Researcher: The target is a coiled coil domain-containing protein from Anaerolineae: MTEKEQYQSTVKAHLADWQAQIGQLKARLDKPTTTANTDYEQHFKELTRSLEEIQRKLQQLQRASEIGWEGLKLELDKALIAWRSNFEQIQAEILKTDEPV

The starting antibody Fv, numbered sequentially along each chain, is: VH: EVQLQESGPSLVKPSQTLSLTCSVTGDSITSRSWSWIRKFPGNKLEYMGYINYSGGTNYHPSLKSRISITRDTSKNQYYLQLNSVTTEDTATYYCASFELDVWGAGTTVTVSS VL: DIVLTQSPATLSVTPGDSVSLSCRASQSVSLFLHWYQQKSHESPRLLIKYAETLASGIPSRFSGSGSGTDFTLSINSVETEDFGMYFCQQDYGGLWTFGGGTKLEIK

Structure prediction before any mutation:
């Protein structure tokens, strides 16, 4: 397996796991909560859209030459980290409101 | 709360197959991807591979000819098989979530005559 | 293979000291560098993900910094519960690797 193929497999694994985690977090929002200051539906729409954008870039990387793919790799790395940081911020906000008693 | 627990033999003879079970509680194994990691004597950690929530696998290239990770969704368990073991496979084996944020307690396997 | 080199191998300190542990990668891993703690007879525990993001439940005295090839784990005012092994790990390359570890021990 080439370095490019290994990278693609790794990114696909991260995306699949993150998609599942979005589903789990949405399920928590079906519980009664008293969250006043956050539009979680808008946050989930943005997370989903940015995941789809990452998936499209990964498809472009699959078709790129061995020379050209490293530029796409850099763009993907930045997008992956940005997405994860945003998801973790949203997750922390939801878990905080779910824990206080 | 997600919890992982390894089980299997503590002693395996050279040339045999090492088989370990990871039992997952607190979450369905189809909701996440799951990993196997091992720690050698001398504190060296090695990532062995993972099974994703849809059942696809990815393995460390150095192990690809000998390793198999499978699952049984009805038992909420996933498994490690490592074929043709040698004394160099003596290690503590851990199951963990894909992002390594939840780990099992580990099980020590000695490969010895 | 991406080799992660941790230094120092052993760091002896007294509780209350502040320390920094180094992890250097043989080639860039971007921000895909994570830190783990492992105490005697325990499984590893995730401390820092993506170079600087504190994992859930980890005390704020832990912090991470760096990108590319040079990464640092910092512990502000070491507590007695912090002694043990610390590992860095990268999941940027297809062959995911761990560093050799730094042992944090009481002086």
């Amino acid at each position: 397996m080439t370095e490019k193929e290994q990278y693609q497999s790794t990114v696909k694994a991260h995306l699949a796991d993150w998609q599942a985690q979005i589903g789990q977090l949405k399920a928590r929002l079906d519980k009664p909560t008293t969250t006043a200051n956050t539009d979680y539906e808008q946050h989930f729409k943005e997370l989903t859209r940015s995941l789809e954008e990452i998936q499209r870039k990964l498809q472009q990387l699959q078709r790129a030459s061995e020379i050209g793919w490293e530029g796409l790799k850099l763009e993907l790395d930045k997008a992956l980290i940005a997405w994860r940081s945003n998801f973790e911020q949203i997750q922390a906000e939801i878990l905080k409101t779910d824990e206080p008693v | 709360e997600v919890q992982l627990q390894e089980s299997g033999p503590s002693l395996v003879k050279p040339s045999q197959t090492l088989s370990l079970t990871c039992s997952v509680t607190g979450d369905s194994i189809t909701s996440r991807s799951w990993s196997w990691i091992r720690k050698f004597p001398g504190n060296k950690l090695e990532y062995m591979g993972y099974i994703n929530y849809s059942g696809g696998t990815n393995y460390h290239p150095s192990l690809k000819s000998r390793i198999s990770i499978t699952r049984d969704t009805s038992k909420n368990q996933y498994y490690l098989q490592l074929n043709s073991v040698t004394t160099e496979d003596t290690a503590t084996y851990y199951c963990a979530s894909f992002e390594l944020d939840v780990w099992g307690a580990g099980t020590t396997v000695t490969v010895s005559s | 293979d991406i080799v992660l080199t941790q230094s120092p191998a052993t760091l002896s300190v007294t509780p209350g000291d502040s320390v920094s542990l180094s992890c250097r990668a043989s080639q860039s891993v971007s921000l895909f560098l994570h830190w783990y703690q492992q105490k005697s007879h325990e499984s590893p525990r995730l401390l820092i993900k993506y170079a600087e993001t504190l994992a859930s439940g980890i005390p704020s005295r832990f912090s991470g910094s760096g990108s590319g090839t040079d990464f640092t784990l910092s512990i502000n005012s070491v507590e007695t519960e912090d002694f043990g092994m610390y590992f860095c790990q990268q999941d940027y390359g297809g062959l995911w690797t761990f560093g050799g570890g730094t042992k944090l021990e009481i002086k």

Modeller: All structures and binding changes here are computed predictions, unconfirmed by measurement.

Researcher: Would heavy Tyr53Gln/Phe98Tyr with light Leu31Ile/Tyr50Arg tighten or loosen the grip on the target?

Modeller: The starting antibody has no reliable placement on the target, so its contacts are unknown. The prediction is a looser grip. Losing aromatic rings from CDR-H2 and CDR-L2 may cost packing, but this design cannot be placed reliably either.

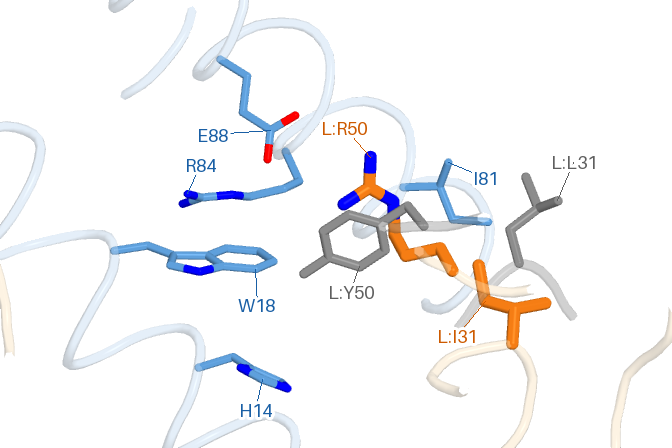
Light Tyr50Arg/Leu31Ile, with old side chains gray, new ones orange, and target His14, Trp18, Ile81, Arg84 and Glu88 blue. In every panel, a dashed line is a polar contact in that particular model; the text follows the consensus of the predictions, so the two can differ.

Researcher: Does light Phe32Lys, in CDR-L1, make this a better binder?

Modeller: No, a worse one, by prediction. A flexible cation may be a poor replacement for a flat hydrophobic ring.

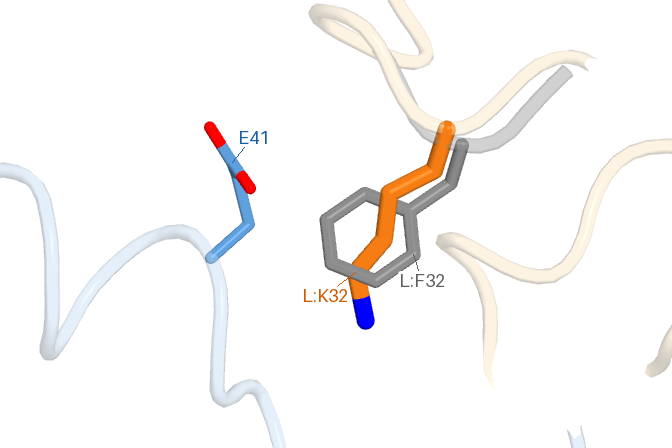
Light Phe32Lys with target Glu41, the old binder overlaid on the new pose.

Researcher: Is binding better after heavy Ser33Asn, in CDR-H1, or not?

Modeller: Not better; predicted binding is about the same. Both side chains are small and polar, which may explain it. Serine stays.

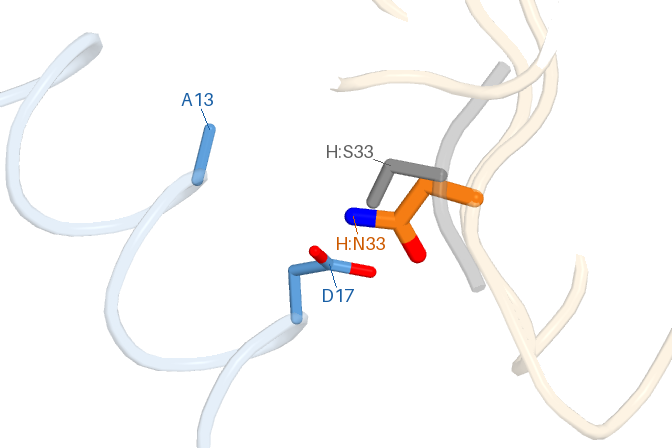
Heavy Ser33Asn with target Ala13 and Asp17.

Researcher: If I drop heavy Ser33Asn/Phe98Tyr with light Phe32Tyr/Tyr50Lys, would I miss a better binder?

Modeller: No, drop it; predicted binding declines. Heavy Ser33Asn is neutral alone, so suspicion falls on the added hydroxyls or the lysine.

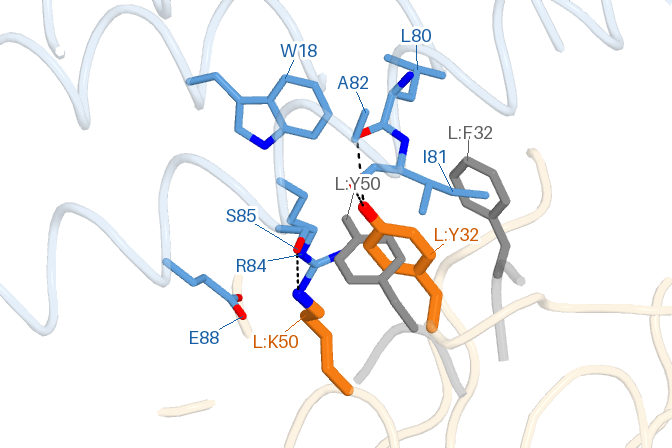
Light Phe32Tyr/Tyr50Lys with target Trp18, Leu80, Ile81, Arg84 and Glu88.

Researcher: Is light Trp96Thr, in CDR-L3, likely to make the binder stickier?

Modeller: No, it is predicted to be less sticky. Threonine may leave a cavity where the large ring sits, though no dependable pose shows this.

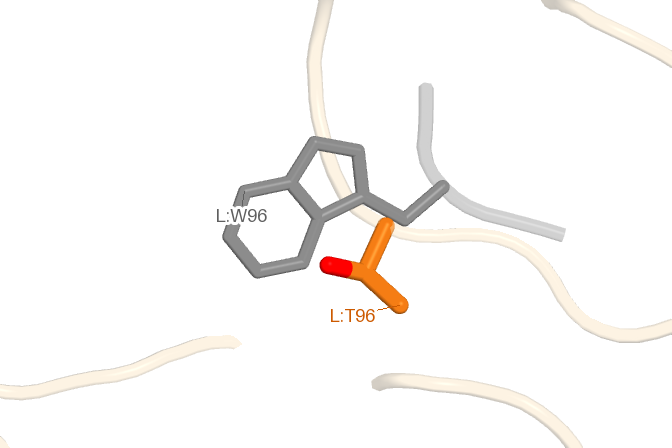
Light Trp96Thr, the old binder overlaid on the new pose, with no target residue close enough to draw.

Researcher: Should I expect light Phe32Asn/Lys49Asn/Tyr50His/Trp96Phe to boost binding?

Modeller: No, expect a decline. Aromatic side chains shrink or vanish in all three light loops and a framework charge goes, so no single cause can be picked out.

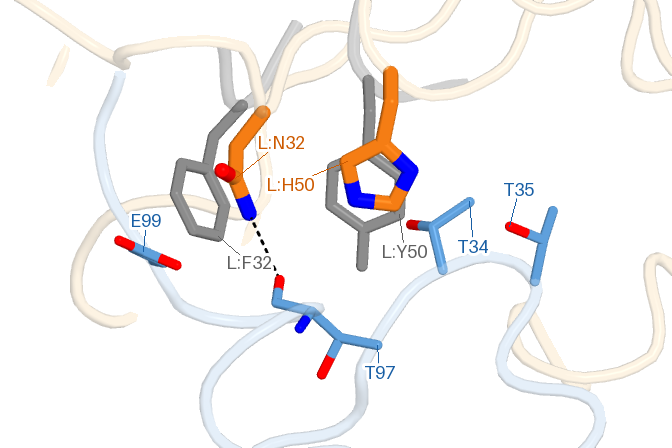
Light Tyr50His/Phe32Asn with target Thr34, Thr35, Thr97 and Glu99, the old binder overlaid on the new pose.

Researcher: Would heavy Asn58Asp, in CDR-H2, tighten or loosen the grip?

Modeller: Loosen it, as modelled. The substitution keeps the shape and adds negative charge, but no trustworthy contact explains the loss.

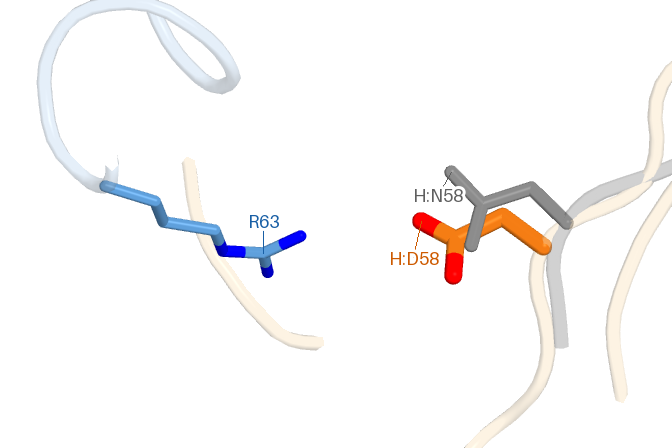
Heavy Asn58Asp with target Arg63, the old binder overlaid on the new pose.

Researcher: Does heavy Arg32Tyr/Tyr50Gln with light Tyr50Thr/Gly94Thr make a better binder?

Modeller: No, the prediction is a worse one. Each chain loses the ring at position 50, possibly costing packing, though four loops change at once.

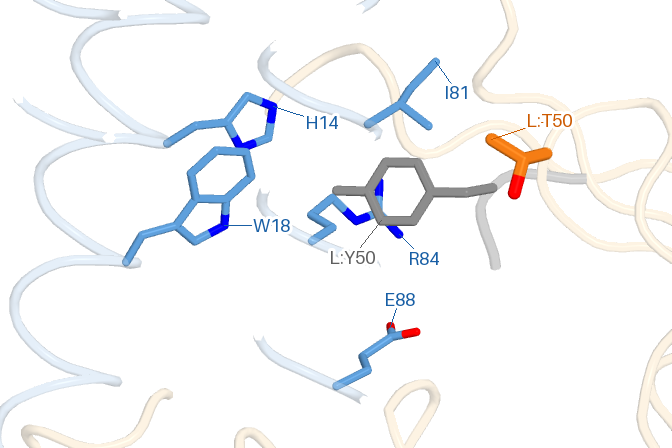
Light Tyr50Thr with target His14, Trp18, Ile81, Arg84 and Glu88.

Researcher: Is binding better after light Leu31Met/Asp91Leu/Tyr92Arg/Leu95Gln?

Modeller: No, computed binding is worse. CDR-L3 loses an acid and gains a base, which may suit the target poorly, but the pose remains uncertain.

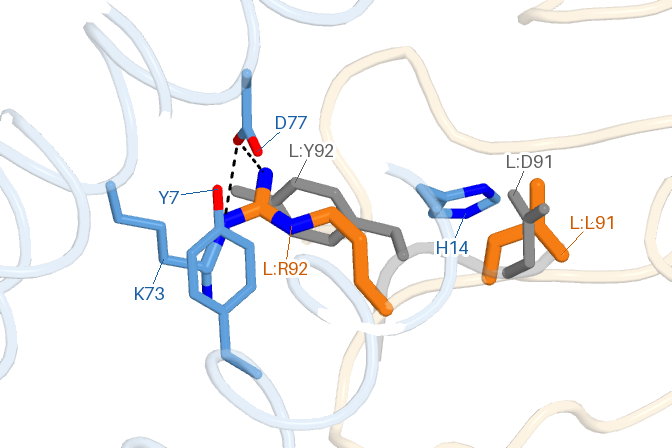
Light Tyr92Arg/Asp91Leu with target Tyr7, His14, Lys73 and Asp77.

Researcher: Would dropping heavy Tyr50Val with light Tyr92Arg mean missing a better binder?

Modeller: No, predicted binding declines. Either lost tyrosine could be responsible. The starting antibody is still the incumbent.

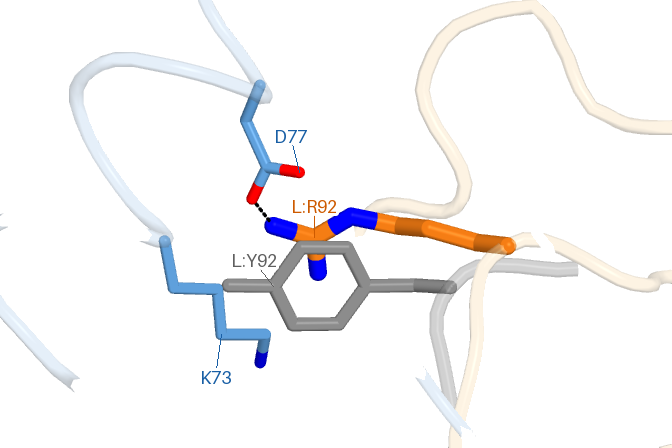
Light Tyr92Arg with target Lys73 and Asp77.

Researcher: Is heavy Ser31Gly/Glu99Ile, in CDR-H1 and CDR-H3, likely to make the binder stickier?

Modeller: Yes, it is predicted to be stickier, and becomes the incumbent. It now has a credible pose on the target's helices. Heavy Gly31 grazes target Ala20, Gln21 and Gln24, while heavy Ile99 brushes target Asp17, Gln21 and Arg84. Removing glutamate near target Asp17 might ease repulsion, or glycine might let its loop settle; such light contacts don't decide it.

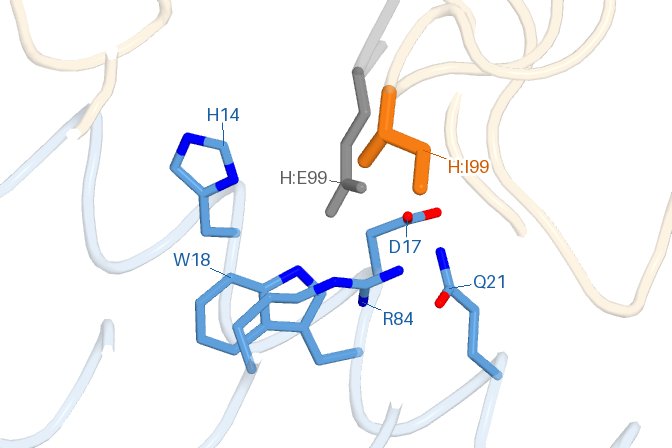
Heavy Glu99Ile with target His14, Asp17, Trp18, Gln21 and Arg84.

Researcher: Should I expect heavy Arg32Ser/Phe98Ser with light Asp91Lys/Tyr92Arg to boost binding?

Modeller: In the incumbent, heavy Arg32 skims target Asp17, Ala20, Gln21 and Gln24, and heavy Phe98 rests on target Ala13, His14 and Asp17. Light Asp91 meets target His14 through packing and a backbone hydrogen bond. Light Tyr92 lies against target Tyr7, Lys73 and Asp77, hydrogen bonding to the latter two.

Expect a steep decline. The design has no reliable pose, plausibly because two packing rings disappear and new positive charges land near target His14 and Lys73.

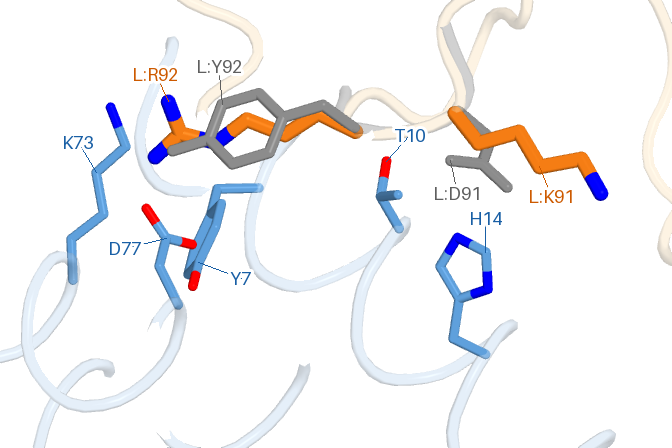
Light Tyr92Arg/Asp91Lys overlaid on the earlier pose, with target Tyr7, Thr10, His14, Lys73 and Asp77.

Researcher: Would heavy Arg32Lys with light Ser30Gly tighten or loosen the grip?

Modeller: Heavy Arg32 has those same glancing contacts, and light Ser30 only brushes target Asp77 and Ile81. The modelled grip loosens and the pose becomes uncertain. Lysine keeps the charge, so arginine's forked hydrogen-bonding group may matter, or else the serine hydroxyl.

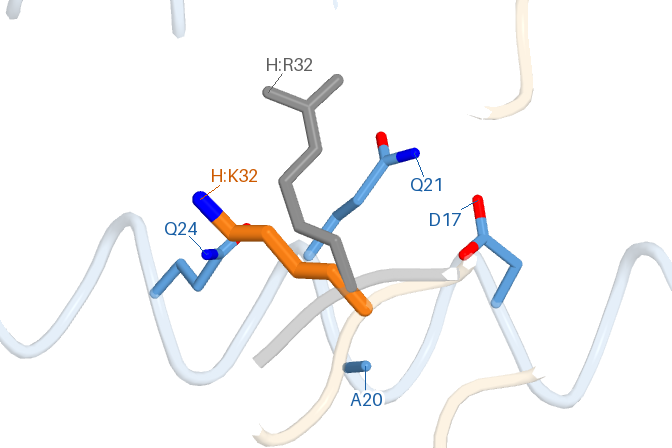
Heavy Arg32Lys overlaid on the earlier pose, with target Asp17, Ala20, Gln21 and Gln24.

Researcher: Does light Gly93Val make this a better binder?

Modeller: This CDR-L3 glycine just reaches target Thr10. Yes, the prediction is a far better binder, and it becomes the incumbent. Valine packs against target Gln6 and Tyr7. Light Gly94 gains a backbone hydrogen bond to target Thr10 and heavy Ser33 settles against target Asp17, although light Tyr92 loses its bond to target Lys73. The branched side chain probably covers exposed helix surface and may steady the loop.

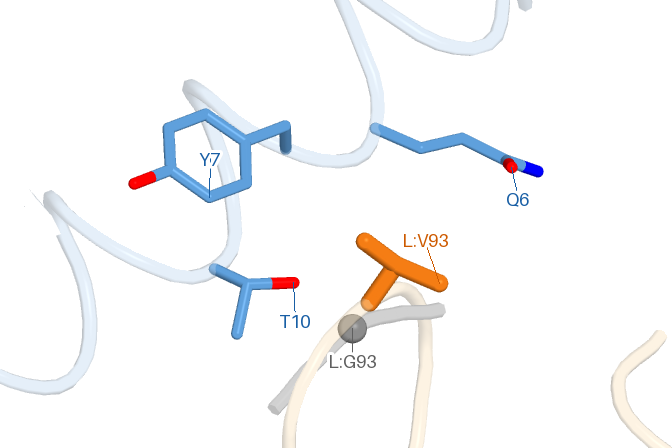
Light Gly93Val with target Gln6, Tyr7 and Thr10.

Researcher: Is binding better after light Phe32Tyr, or not?

Modeller: The phenylalanine sits against target Asp77, Leu80 and Ile81. Predicted binding is worse, so it stays. Tyrosine contacts target Tyr7 and hydrogen bonds to Asp77, but leaves Leu80 and Ile81. Despite some gains elsewhere, light Asp91 loses its hold on target His14, and heavy Asp101 approaches the like-charged target Glu88. This hydrophobic patch seems to prefer a nonpolar ring, consistent with the lysine result.

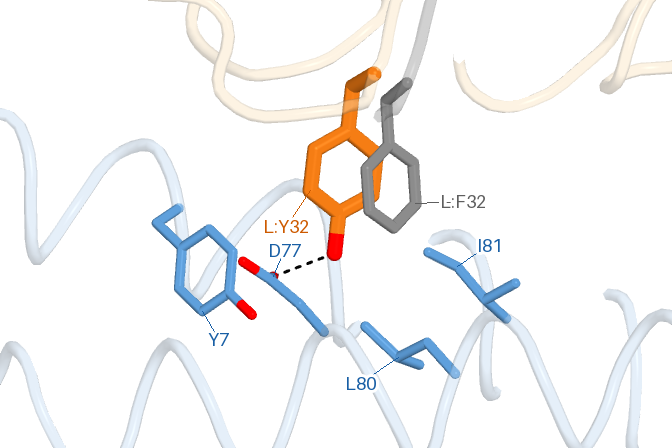
Light Phe32Tyr with target Tyr7, Asp77, Leu80 and Ile81.

Researcher: If I drop light Trp96Phe, would I miss a better binder?

Modeller: The tryptophan presses against target Thr10 and His14. Yes, keep it; predicted binding improves, making this the incumbent. Phenylalanine only grazes those residues, so contacts don't explain the gain. Since threonine fares worse in the starting antibody, a ring may be useful here, with a smaller one fitting more easily. The earlier design containing this substitution has three others that could mask it.

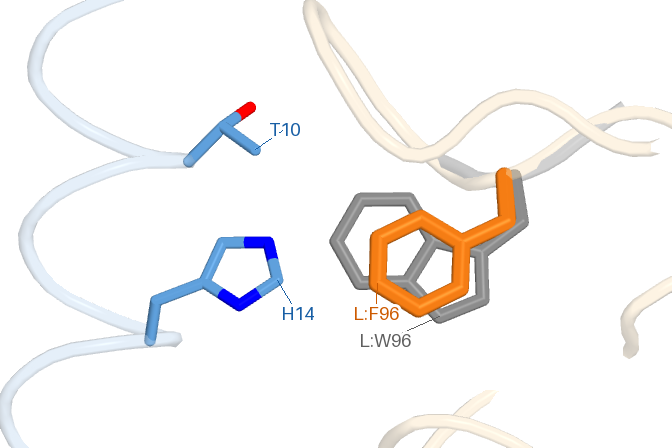
Light Trp96Phe with target Thr10 and His14.

Researcher: Is heavy Gly31Trp/Ile99Asp/Leu100Pro with light Gly94Leu likely to make the binder stickier?

Modeller: Heavy Gly31 now bonds backbone to backbone with target Gln21, heavy Ile99 skims target His14, Asp17 and Arg84, and heavy Leu100 has no consistent contact. Light Gly94 has its backbone bond to target Thr10. Yes, the design is predicted to be stickier, and all four substitutions are kept.

Both backbone bonds survive. Heavy Trp31 adds packing against target Gly23 and Gln24, and light Leu94 against target Thr10, while heavy Pro100 makes no lasting contact. Heavy Arg32 gains a salt bridge to target Asp17 and light Phe96 closes on target His14, though light Val93 leaves target Tyr7. Heavy Asp99 puts an acid back near target Asp17, so charge relief is a doubtful explanation for the earlier gain. The new contacts may outweigh that repulsion, but no substitution can be credited individually.

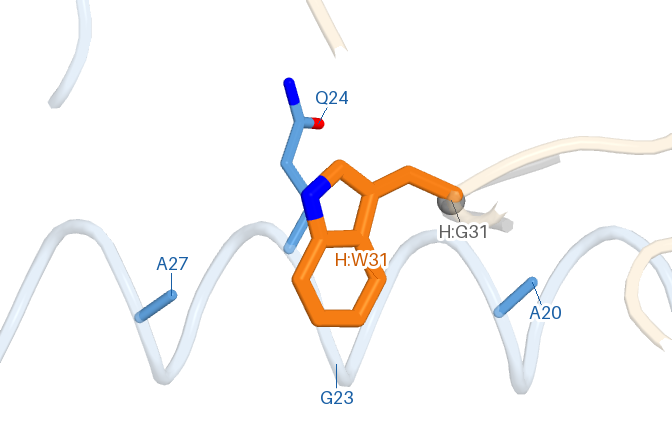
Heavy Gly31Trp with target Ala20, Gly23, Gln24 and Ala27.

Researcher: Which design is best overall?

Modeller: That one, predicted to bind far better than the start. It carries heavy Ser31Trp/Glu99Asp/Leu100Pro and light Gly93Val/Gly94Leu/Trp96Phe: VH: EVQLQESGPSLVKPSQTLSLTCSVTGDSITWRSWSWIRKFPGNKLEYMGYINYSGGTNYHPSLKSRISITRDTSKNQYYLQLNSVTTEDTATYYCASFDPDVWGAGTTVTVSS VL: DIVLTQSPATLSVTPGDSVSLSCRASQSVSLFLHWYQQKSHESPRLLIKYAETLASGIPSRFSGSGSGTDFTLSINSVETEDFGMYFCQQDYVLLFTFGGGTKLEIK

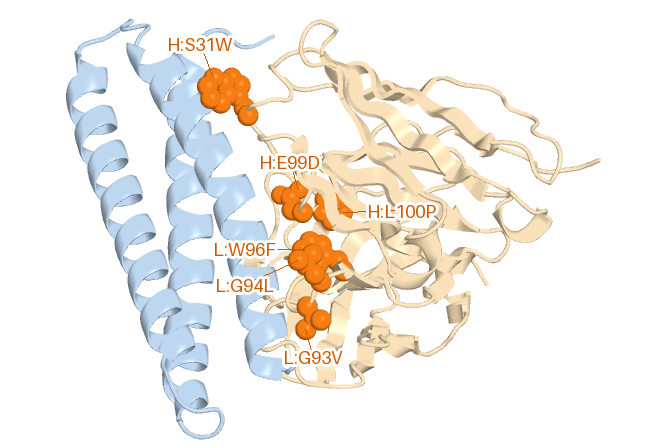
The final complex, target pale blue and binder pale orange, with side chains that differ from the start as orange spheres.

Researcher: What does this target want from a binder?

Modeller: The predictions favor nonpolar packing along its helices. The clearest support is for light Val93 by target Gln6, light Phe96 by target His14, and light Phe32 on target Leu80 and Ile81. Other rings also carry the modelled interface: heavy Trp31, Tyr53 and Phe98 along target Ala13 to Gln24, light Tyr50 on target Ile81 and Arg84, and light Tyr92 on target Tyr7, Lys73 and Asp77.

Polar contacts complete it. Heavy Asp27, heavy Arg32 and light Lys49 form salt bridges with target Arg28, Asp17 and Glu88 respectively, and light Asp91 holds target His14.

The predictions disfavor polar or charged groups at light 32, threonine at light 96 and aspartate at heavy 58. Arginine at light 92 and replacements for light Tyr50 also look unpromising, though they appear only alongside other substitutions.